# Designing an antibody Fv against a bacterial cupin domain-containing protein

The target was a bacterial cupin domain-containing protein: MKTAAAQMNVSAAHACHGGTGSLVCREVHGDYTRPEAGIKFVHDDVLPPGASIGEHRHDGDEEFYYILEGSGEMTLDDETVAVQAGDFCFTRSGHRHSLRNTGTLPLRLLVVCAKN

The starting Fv, with VH and VL each numbered sequentially: VH: QVQLQQSDAELVKPGASVKISCKASGYTFRFNQIHWVKQKPEQGLEWIGYIDLDDGQTKYNEKFKGKATLTADKSSSTAYMQLNSLTSEDSAVYFCKMSAITYWGQGTTLTVSS VL: DIVMTQSQKFMSTSLGNRVSVTCKASQNVAAFIAWFQQKPGQSPKTLIYSTSARASGVPDRFTGSGSGTDFTLTINNVQSEDLAEYFCQQYLDPPLTFGGGTKLEIK

Backbone model:
């Protein structure tokens, strides 16, 4: 199956997971009508400067962020780490994470969530 | 696909309240924020606020705090906007929209008349 | 609040021409600008988001451009069905705000 970029759903979400500002989400893949699917969704997301994805816990799934452009600050449970383009951050079920764009340019990431 | 179906036009008296509905269907989005927008002739568009259908969180334009109350029923994928203490200034077309940027409902005309 | 200004309330053109609708933000909104088309008696329809990305089903004669605070919707080869009002909107931060609109008339 191929999904053309022009056919992907695009949305904007304010205060994603209780964060700040806006997130622009391009839904690369997601079939929410198939709860048995292993890969729940794939997003190409953009956070403007100062925006964040709020801290949240994964349960029954796991998720990674692959940083495509820009830089930011991520929490992984109780640790805060800097991230930049090319970095990979993986959060397993039972763990928490957040992401904030601390830079002056858009922070773009690939997000993949998989059921476990 | 995504469809936002709003409730029918309303004709109400000053001082009353009205509740406008917006039912989302056919959507498969990760993020389900329903925004509300007011349009009066010759006055353009004003953002009222949003409600997240998944967790009930709301954000209001300060100008509409106390005037508008946003609620949702997750099981029916329906958002509601209640407008209180109606005056002729509340006569407008009200739109719901999915997310900040993409899908618009058909609009609900509210007429406040004595 | 971020103020969105469309300085031209009315524009008139002929079929086949190119028109540009402008929008200015009171502060940097990065790329978080959308453009909507509203035909008489209808709800708005999204044309452009993220400054230049066309929404699904929008003809390629509609293009968006700009950066920071200055943004433009360009309609090439204007068609009779382009008779509408055009709005910009910033969606960087609440309150989300719209431009005052530009009505396009076709001679």
């Amino acid at each position: 199956m191929k999904t053309a970029a022009a056919q992907m759903n695009v949305s904007a979400a304010h205060a994603c997971h209780g964060g700040t500002g806006s997130l622009v989400c391009r839904e690369v893949h997601g079939d929410y009508t198939r709860p048995e699917a292993g890969i729940k969704f794939v997003h190409d997301d953009v956070l403007p400067p100062g925006a964040s994805i709020g801290e949240h816990r994964h349960d029954g799934d796991e998720e990674f962020y692959y940083i495509l452009e820009g830089s930011g600050e991520m929490t992984l449970d109780d640790e805060t780490v800097a991230v930049q383009a090319g970095d990979f951050c993986f959060t397993r079920s039972g763990h928490r994470h957040s992401l904030r764009n601390t830079g002056t340019l858009p922070l773009r990431l690939l997000v993949v969530c998989a059921k476990n | 696909q995504v469809q936002l179906q709003q409730s029918d036009a309303e004709l109400v008296k000053p001082g009353a309240s009205v509740k406008i509905s917006c039912k989302a269907s056919g959507y498969t989005f990760r993020f389900n924020q329903i925004h509300w927008v007011k349009q009066k002739p010759e006055q353009g568009l004003e953002w009222i606020g949003y409600i997240d259908l998944d967790d009930g969180q709301t954000k209001y334009n300060e100008k509409f705090k106390g005037k508008a109350t946003l609620t949702a029923d997750k099981s029916s994928s329906t958002a509601y906007m209640q407008l209180n203490s109606l005056t002729s200034e509340d006569s407008a077309v009200y739109f719901c929209k999915m997310s900040a940027i993409t899908y618009w409902g058909q609009g609900t005309t509210l007429t406040v008349s004595s | 609040d971020i103020v969105m200004t469309q300085s031209q309330k009315f524009m008139s053109t002929s079929l086949g021409n190119r028109v540009s609708v402008t929008c200015k933000a009171s502060q940097n909104v990065a790329a978080f600008i959308a453009w909507f088309q509203q035909k008489p008696g209808q709800s708005p329809k999204t044309l452009i988001y993220s400054t230049s990305a066309r929404a699904s089903g929008v003809p390629d004669r509609f293009t968006g451009s700009g950066s920071g605070t200055d943004f433009t919707l360009t309609i090439n080869n204007v068609q009779s069905e382009d008779l509408a009002e055009y709005f910009c909107q910033q969606y960087l931060d609440p309150p989300l705000t719209f431009g005052g609109g530009t009505k396009l008339e076709i001679k």

All structures here were modelled, and the effects on binding are estimates that no experiment has tested.

## CDR-H1, CDR-H3 and VL position 91

VH R30P + VH A100R + VL Y49M came out far behind in the prediction. VH Arg30 had hydrogen-bonded to target His17 and Glu27, VH Ala100 had grazed target Ala12, and VL Tyr49 had rested against target Val10. Proline lacks arginine's hydrogen-bond donors, but the mutant could not be placed reliably, and no single edit could be blamed.

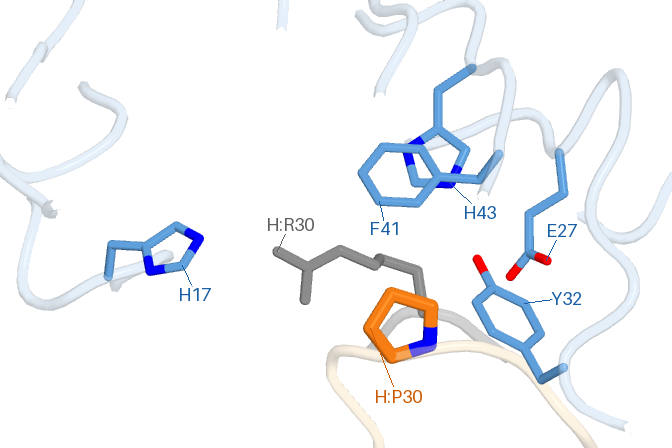
VH R30P overlaid on the earlier pose, with the old side chain gray, the new one orange, and target His17, Glu27, Phe41 and His43 blue. Throughout, dashed lines are the polar contacts of just the one model drawn; the text goes by what most predictions agree on, which may be fewer bonds.

VL Y91T was predicted to diminish binding greatly. In CDR-L3, Tyr91 had covered target Ala12 and Val24 while its backbone bonded to target Ser22. The mutant's pose was uncertain, though threonine was probably too small to cover that nonpolar patch.

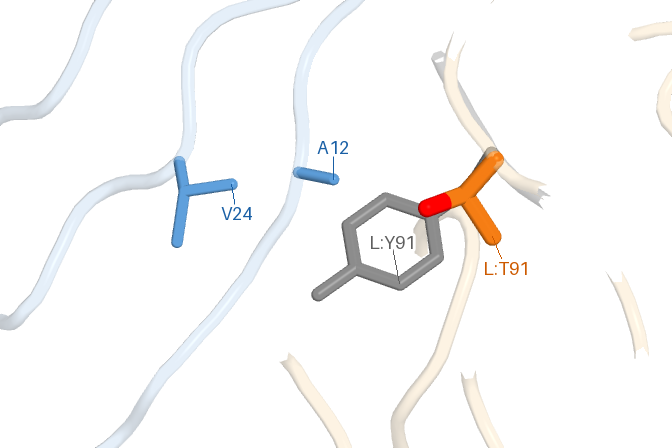
VL Y91T overlaid on the earlier pose, beside target Ala12 and Val24.

With VH S99T, the modelled interaction got weaker. Ser99 in CDR-H3 had sat against target Ser11. Threonine's branching methyl may have crowded that spot, although there was no dependable pose to confirm it.

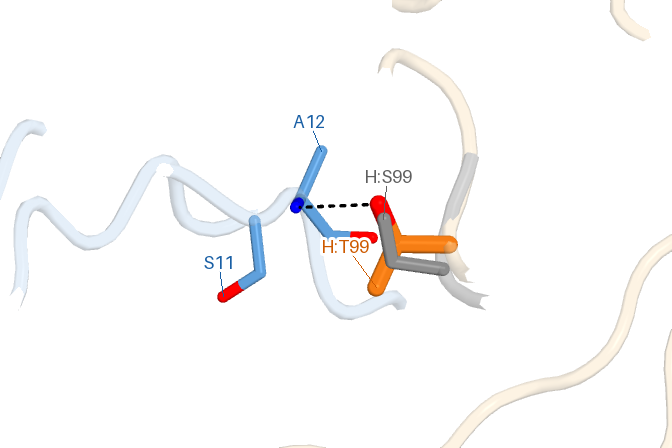
VH S99T near target Ser11 and Ala12.

The predicted effect of VH F31L was negative. This CDR-H1 phenylalanine had nestled among target Ala13, Cys16, Leu23 and Cys25. Leucine's placement was unresolved, but it is also hydrophobic, so the ring's size or shape seemed to matter.

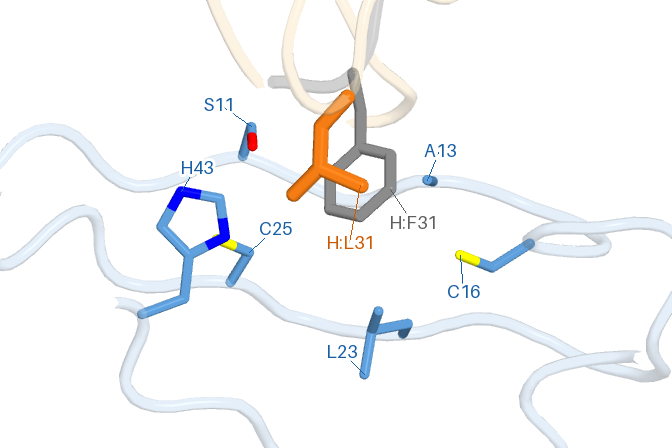
VH F31L among target Ala13, Cys16, Leu23 and Cys25.

VL Y91D came out behind in the prediction, again without a trustworthy pose. Replacing the ring over target Ala12 and Val24 with a charge plausibly cost both hydrophobic contact and hydration. The starting design remained the parent sequence.

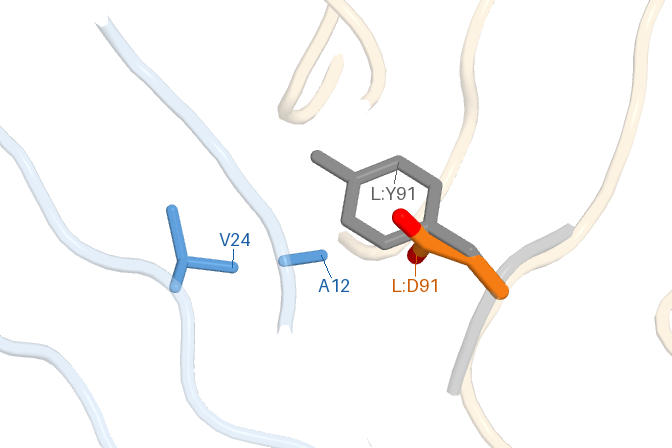
VL Y91D overlaid on the earlier pose, next to target Ala12 and Val24.

## The Ser11 to His14 strand and the loops around it

VH A100M + VL P94L was predicted to boost binding and became the parent sequence. Where alanine had only brushed target Ala12, VH Met100 made a backbone-to-backbone hydrogen bond with it and reached target Ala13, His14 and Ser22. VL Leu94 touched target His14, as proline had. The long, flexible methionine seemed the likelier contributor, but neither edit was tested alone.

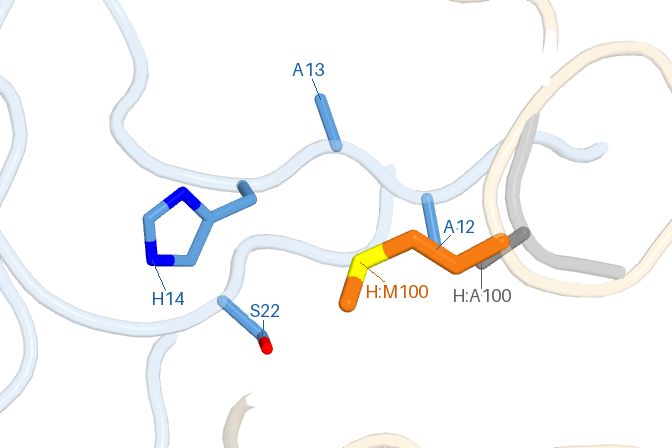
VH A100M with target Ala12, Ala13, His14 and Ser22.

The modelled interaction got stronger with VH T28F, which was carried forward. Its own contact did not explain this, since the phenylalanine only skimmed target Tyr32, against which threonine had packed. The effect may have come through rearranging CDR-H1: VH Tyr27 gained a hydrogen bond to target Glu27, although VH Arg30 lost a salt bridge to target Asp45.

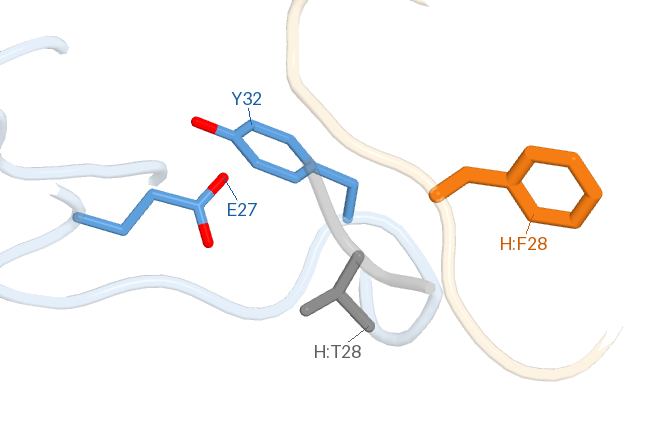
VH T28F beside target Glu27 and Tyr32.

VH S99D + VL A30W + VL Y91F came out ahead in the prediction, and all three edits joined the parent sequence. VL Trp30 in CDR-L1 extended alanine's contact with target Pro49 to Pro106, and prolines are good partners for aromatic rings. VL Phe91 kept tyrosine's contacts, suggesting the hydroxyl was dispensable. VH Asp99 lay against target Ser11 and Ala12 but lacked serine's bond to the Ala12 backbone. Elsewhere, VH Arg30 regained its salt bridge and VH Tyr27 lost its hydrogen bond.

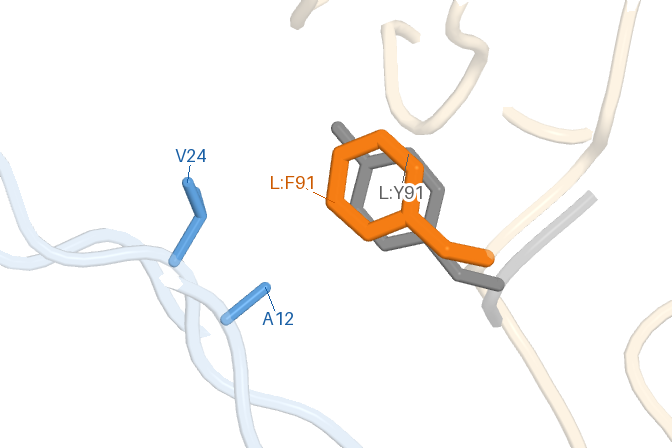
VL Y91F against target Ala12 and Val24.

## The light-chain face and its VH neighbours

VL Y49F + VL F91L left predicted binding about unchanged and was not kept. VL Phe49, a framework residue, still met target Val10. VL Leu91 retained the backbone bond to target Ser22 but lost contact with Ala12 and Val24. New contacts, including VL Phe32 with target Pro106, may have compensated.

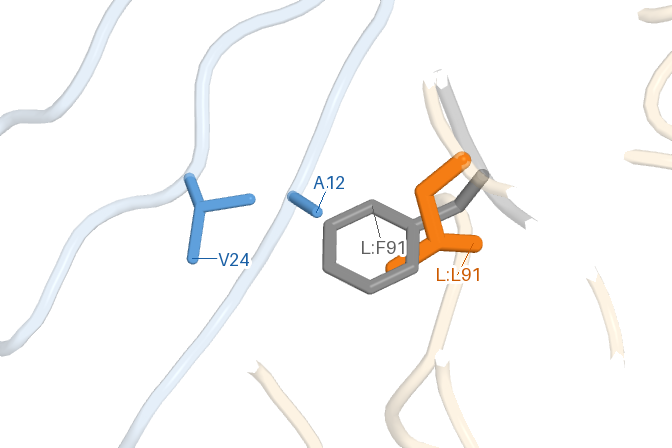
VL F91L with target Ala12 and Val24.

The predicted effect of VH K59L + VL L92V was roughly neutral, so the parent sequence stayed. VH Leu59 in CDR-H2 had a fainter contact with target His14 than lysine did. VL Val92 stayed against target Pro48 but lost the backbone bond to Ser22. VL Trp30 meanwhile gained a bond to the target Thr104 backbone, perhaps offsetting these losses.

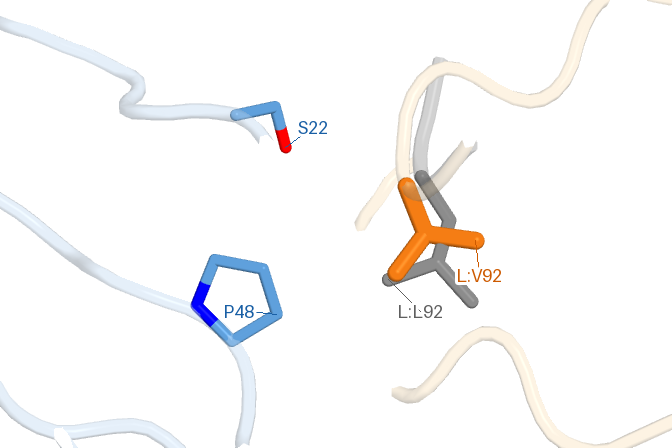
VL L92V near target Ser22 and Pro48.

VH Y27F + VL F91N was predicted to diminish binding. VH residue 27 lost its marginal contacts with target Gly30 and Tyr32. VL Asn91 kept the bond to target Ser22 but left Ala12 and Val24. Leucine had lost the same contacts with no net penalty, so asparagine's polarity or the missing VH Tyr27 hydroxyl may have made the difference.

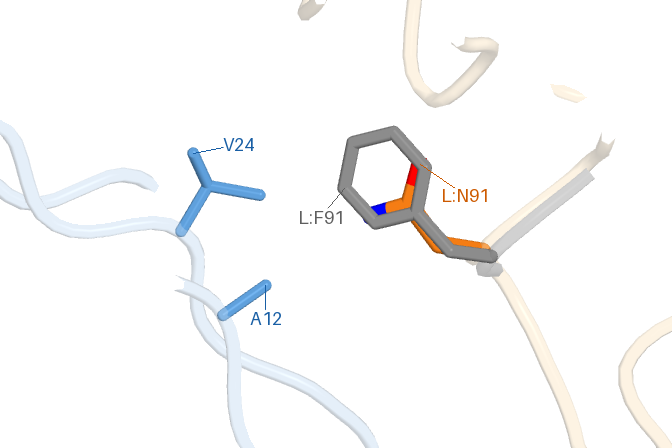
VL F91N beside target Ala12 and Val24.

## Around target Val10 and His14

For VL A55F + VL L94I, the predicted effect was positive, and this mutant became the parent sequence. In CDR-L2, Ala55 had made no lasting contact, whereas Phe55 reached target Val10, a natural hydrophobic partner. VL Ile94 kept the contact with target His14. VH Phe29 also gained contact with target Val10 and a backbone bond to Ser11, and VH Tyr27 bonded to target Glu27 again. The edits' separate shares were unknown.

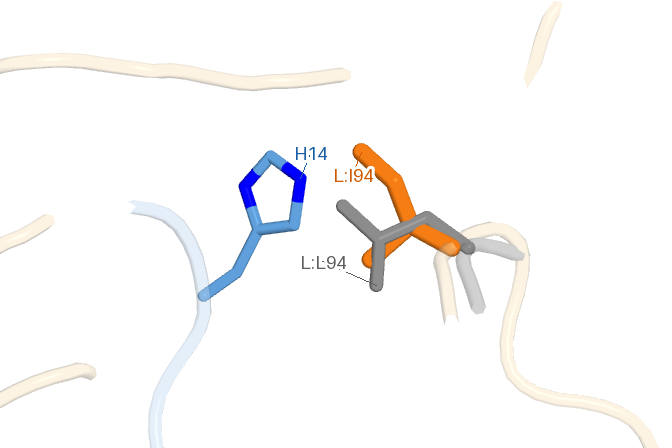
VL L94I against target His14.

VH F31N + VH Q33E + VL W30L weakened the modelled interaction. VH Phe31 had spanned target Ser11, Ala12, Ala13, Cys16 and Leu23, but asparagine touched only Ala13. VH Glu33 preserved glutamine's bond to the target His14 backbone. VL Leu30 held target Pro49 but lost Pro106 and Thor104's backbone bond. Removing the two large aromatic side chains was the likeliest cause.

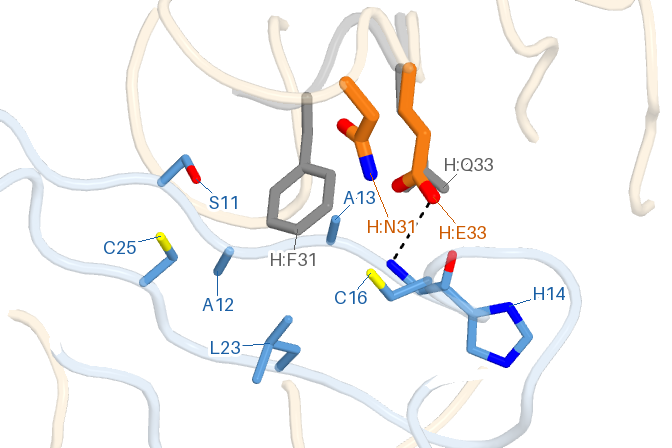
VH F31N + VH Q33E with target Ser11 to His14, Cys16, Leu23 and Cys25.

VH Q33N + VH D99E + VL I94L fell far behind in the prediction. The shorter VH Asn33 lost the bond to the target His14 backbone, and the longer VH Glu99 lost the bond to target Ser11. VH Phe29 and Phe31 also lost their backbone bonds to that serine. VL Leu94 still touched target His14 and had been tolerated earlier, which pointed to side-chain length at the VH positions.

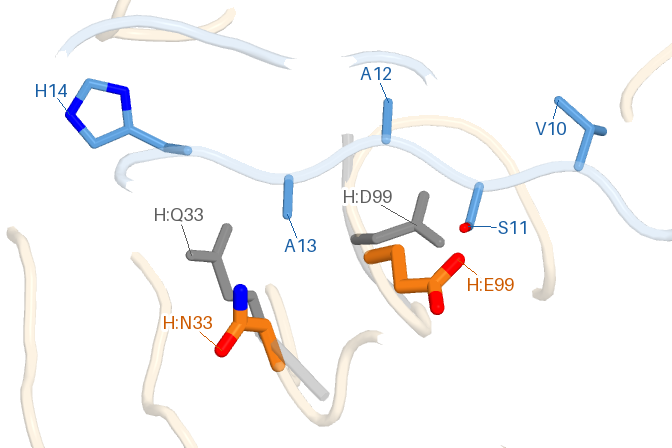
VH D99E + VH Q33N along target Val10 to His14.

The prediction put VH I101A + VL Y49R behind the parent sequence. VH Ala101 lost isoleucine's contact with target Ala12. VL Arg49 gained a bond to the target Val10 backbone but gave up tyrosine's contact with target Arg26, whose like charge may have repelled it. VH Phe29 also lost its hold on target Val10 and Ser11.

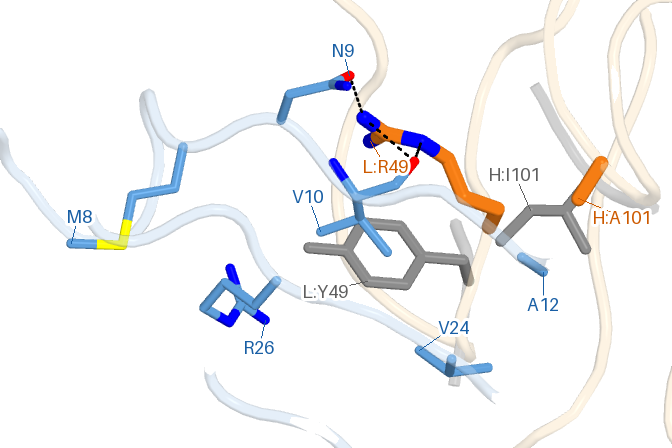
VL Y49R + VH I101A around target Val10, Ala12, Val24 and Arg26.

VH F29R + VH M100L made little difference to predicted binding and was not adopted. VH Phe29 had touched target Asn9 to Ser11, Cys25 to Glu27 and His43, whereas arginine only bonded to the Val10 backbone. VH Leu100 kept the backbone bond to target Ala12 but no longer reached His14 or Ser22. Despite some gains elsewhere, the contacts did not explain why so much loss cost so little.

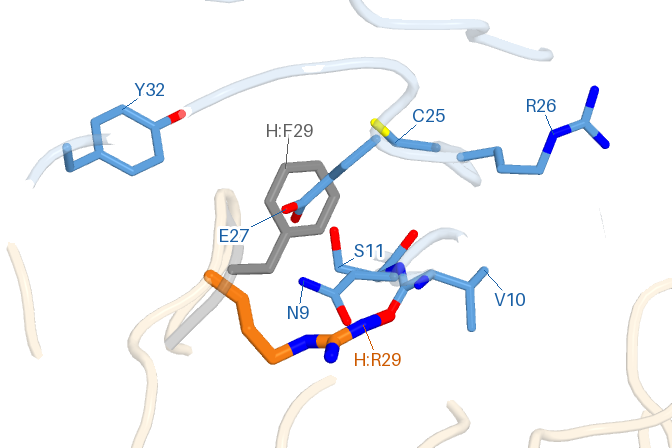
VH F29R among target Asn9 to Ser11 and Cys25 to Glu27.

## The whole interface

The best design was the parent sequence established by VL A55F + VL L94I. Relative to the start, it carried VH T28F + S99D + A100M and VL A30W + A55F + Y91F + P94I. It came out far ahead in the prediction, with a confidently modelled interface.

Its sequence: VH: QVQLQQSDAELVKPGASVKISCKASGYFFRFNQIHWVKQKPEQGLEWIGYIDLDDGQTKYNEKFKGKATLTADKSSSTAYMQLNSLTSEDSAVYFCKMDMITYWGQGTTLTVSS VL: DIVMTQSQKFMSTSLGNRVSVTCKASQNVWAFIAWFQQKPGQSPKTLIYSTSARFSGVPDRFTGSGSGTDFTLTINNVQSEDLAEYFCQQFLDIPLTFGGGTKLEIK

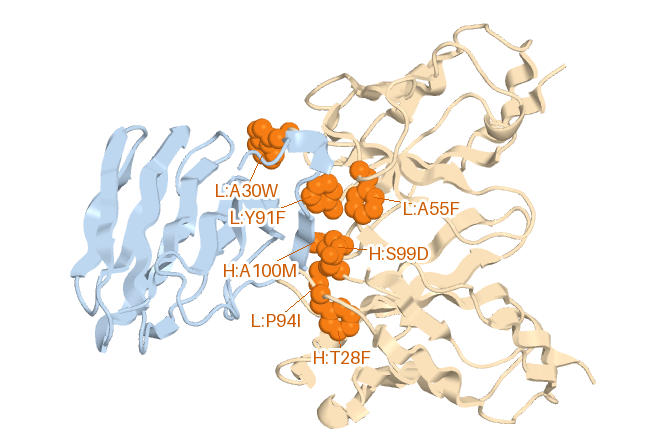
The final complex, with the target pale blue, the binder pale orange and side chains differing from the start as orange spheres.

The predictions favored gripping the target's Val10 to His14 strand with hydrogen bonds, backed by hydrophobic cover. The preferred polar residues were VH Asp99 at target Ser11, VH Gln33 at the target His14 backbone and VH Arg30 at target Asp45. The cover came from VH Phe31 near target Cys16 and Leu23, methionine or possibly leucine at VH 100, and VH Ile101 at target Ala12. On the light chain, they favored a sizeable hydrophobic residue at VL 91 beside target Ala12 and Val24, aromatics at VL 49 and 55 around target Val10, and VL Trp30 against target Pro49 and Pro106.

The clearest things to avoid were threonine or aspartate at VL 91, leucine at VH 31 and threonine at VH 99, each predicted to hurt on its own. With the less certain evidence of combined edits, the predictions also argued against small polar replacements for the rings at VH 31 and VL 91, shortening VH Gln33 and lengthening VH Asp99.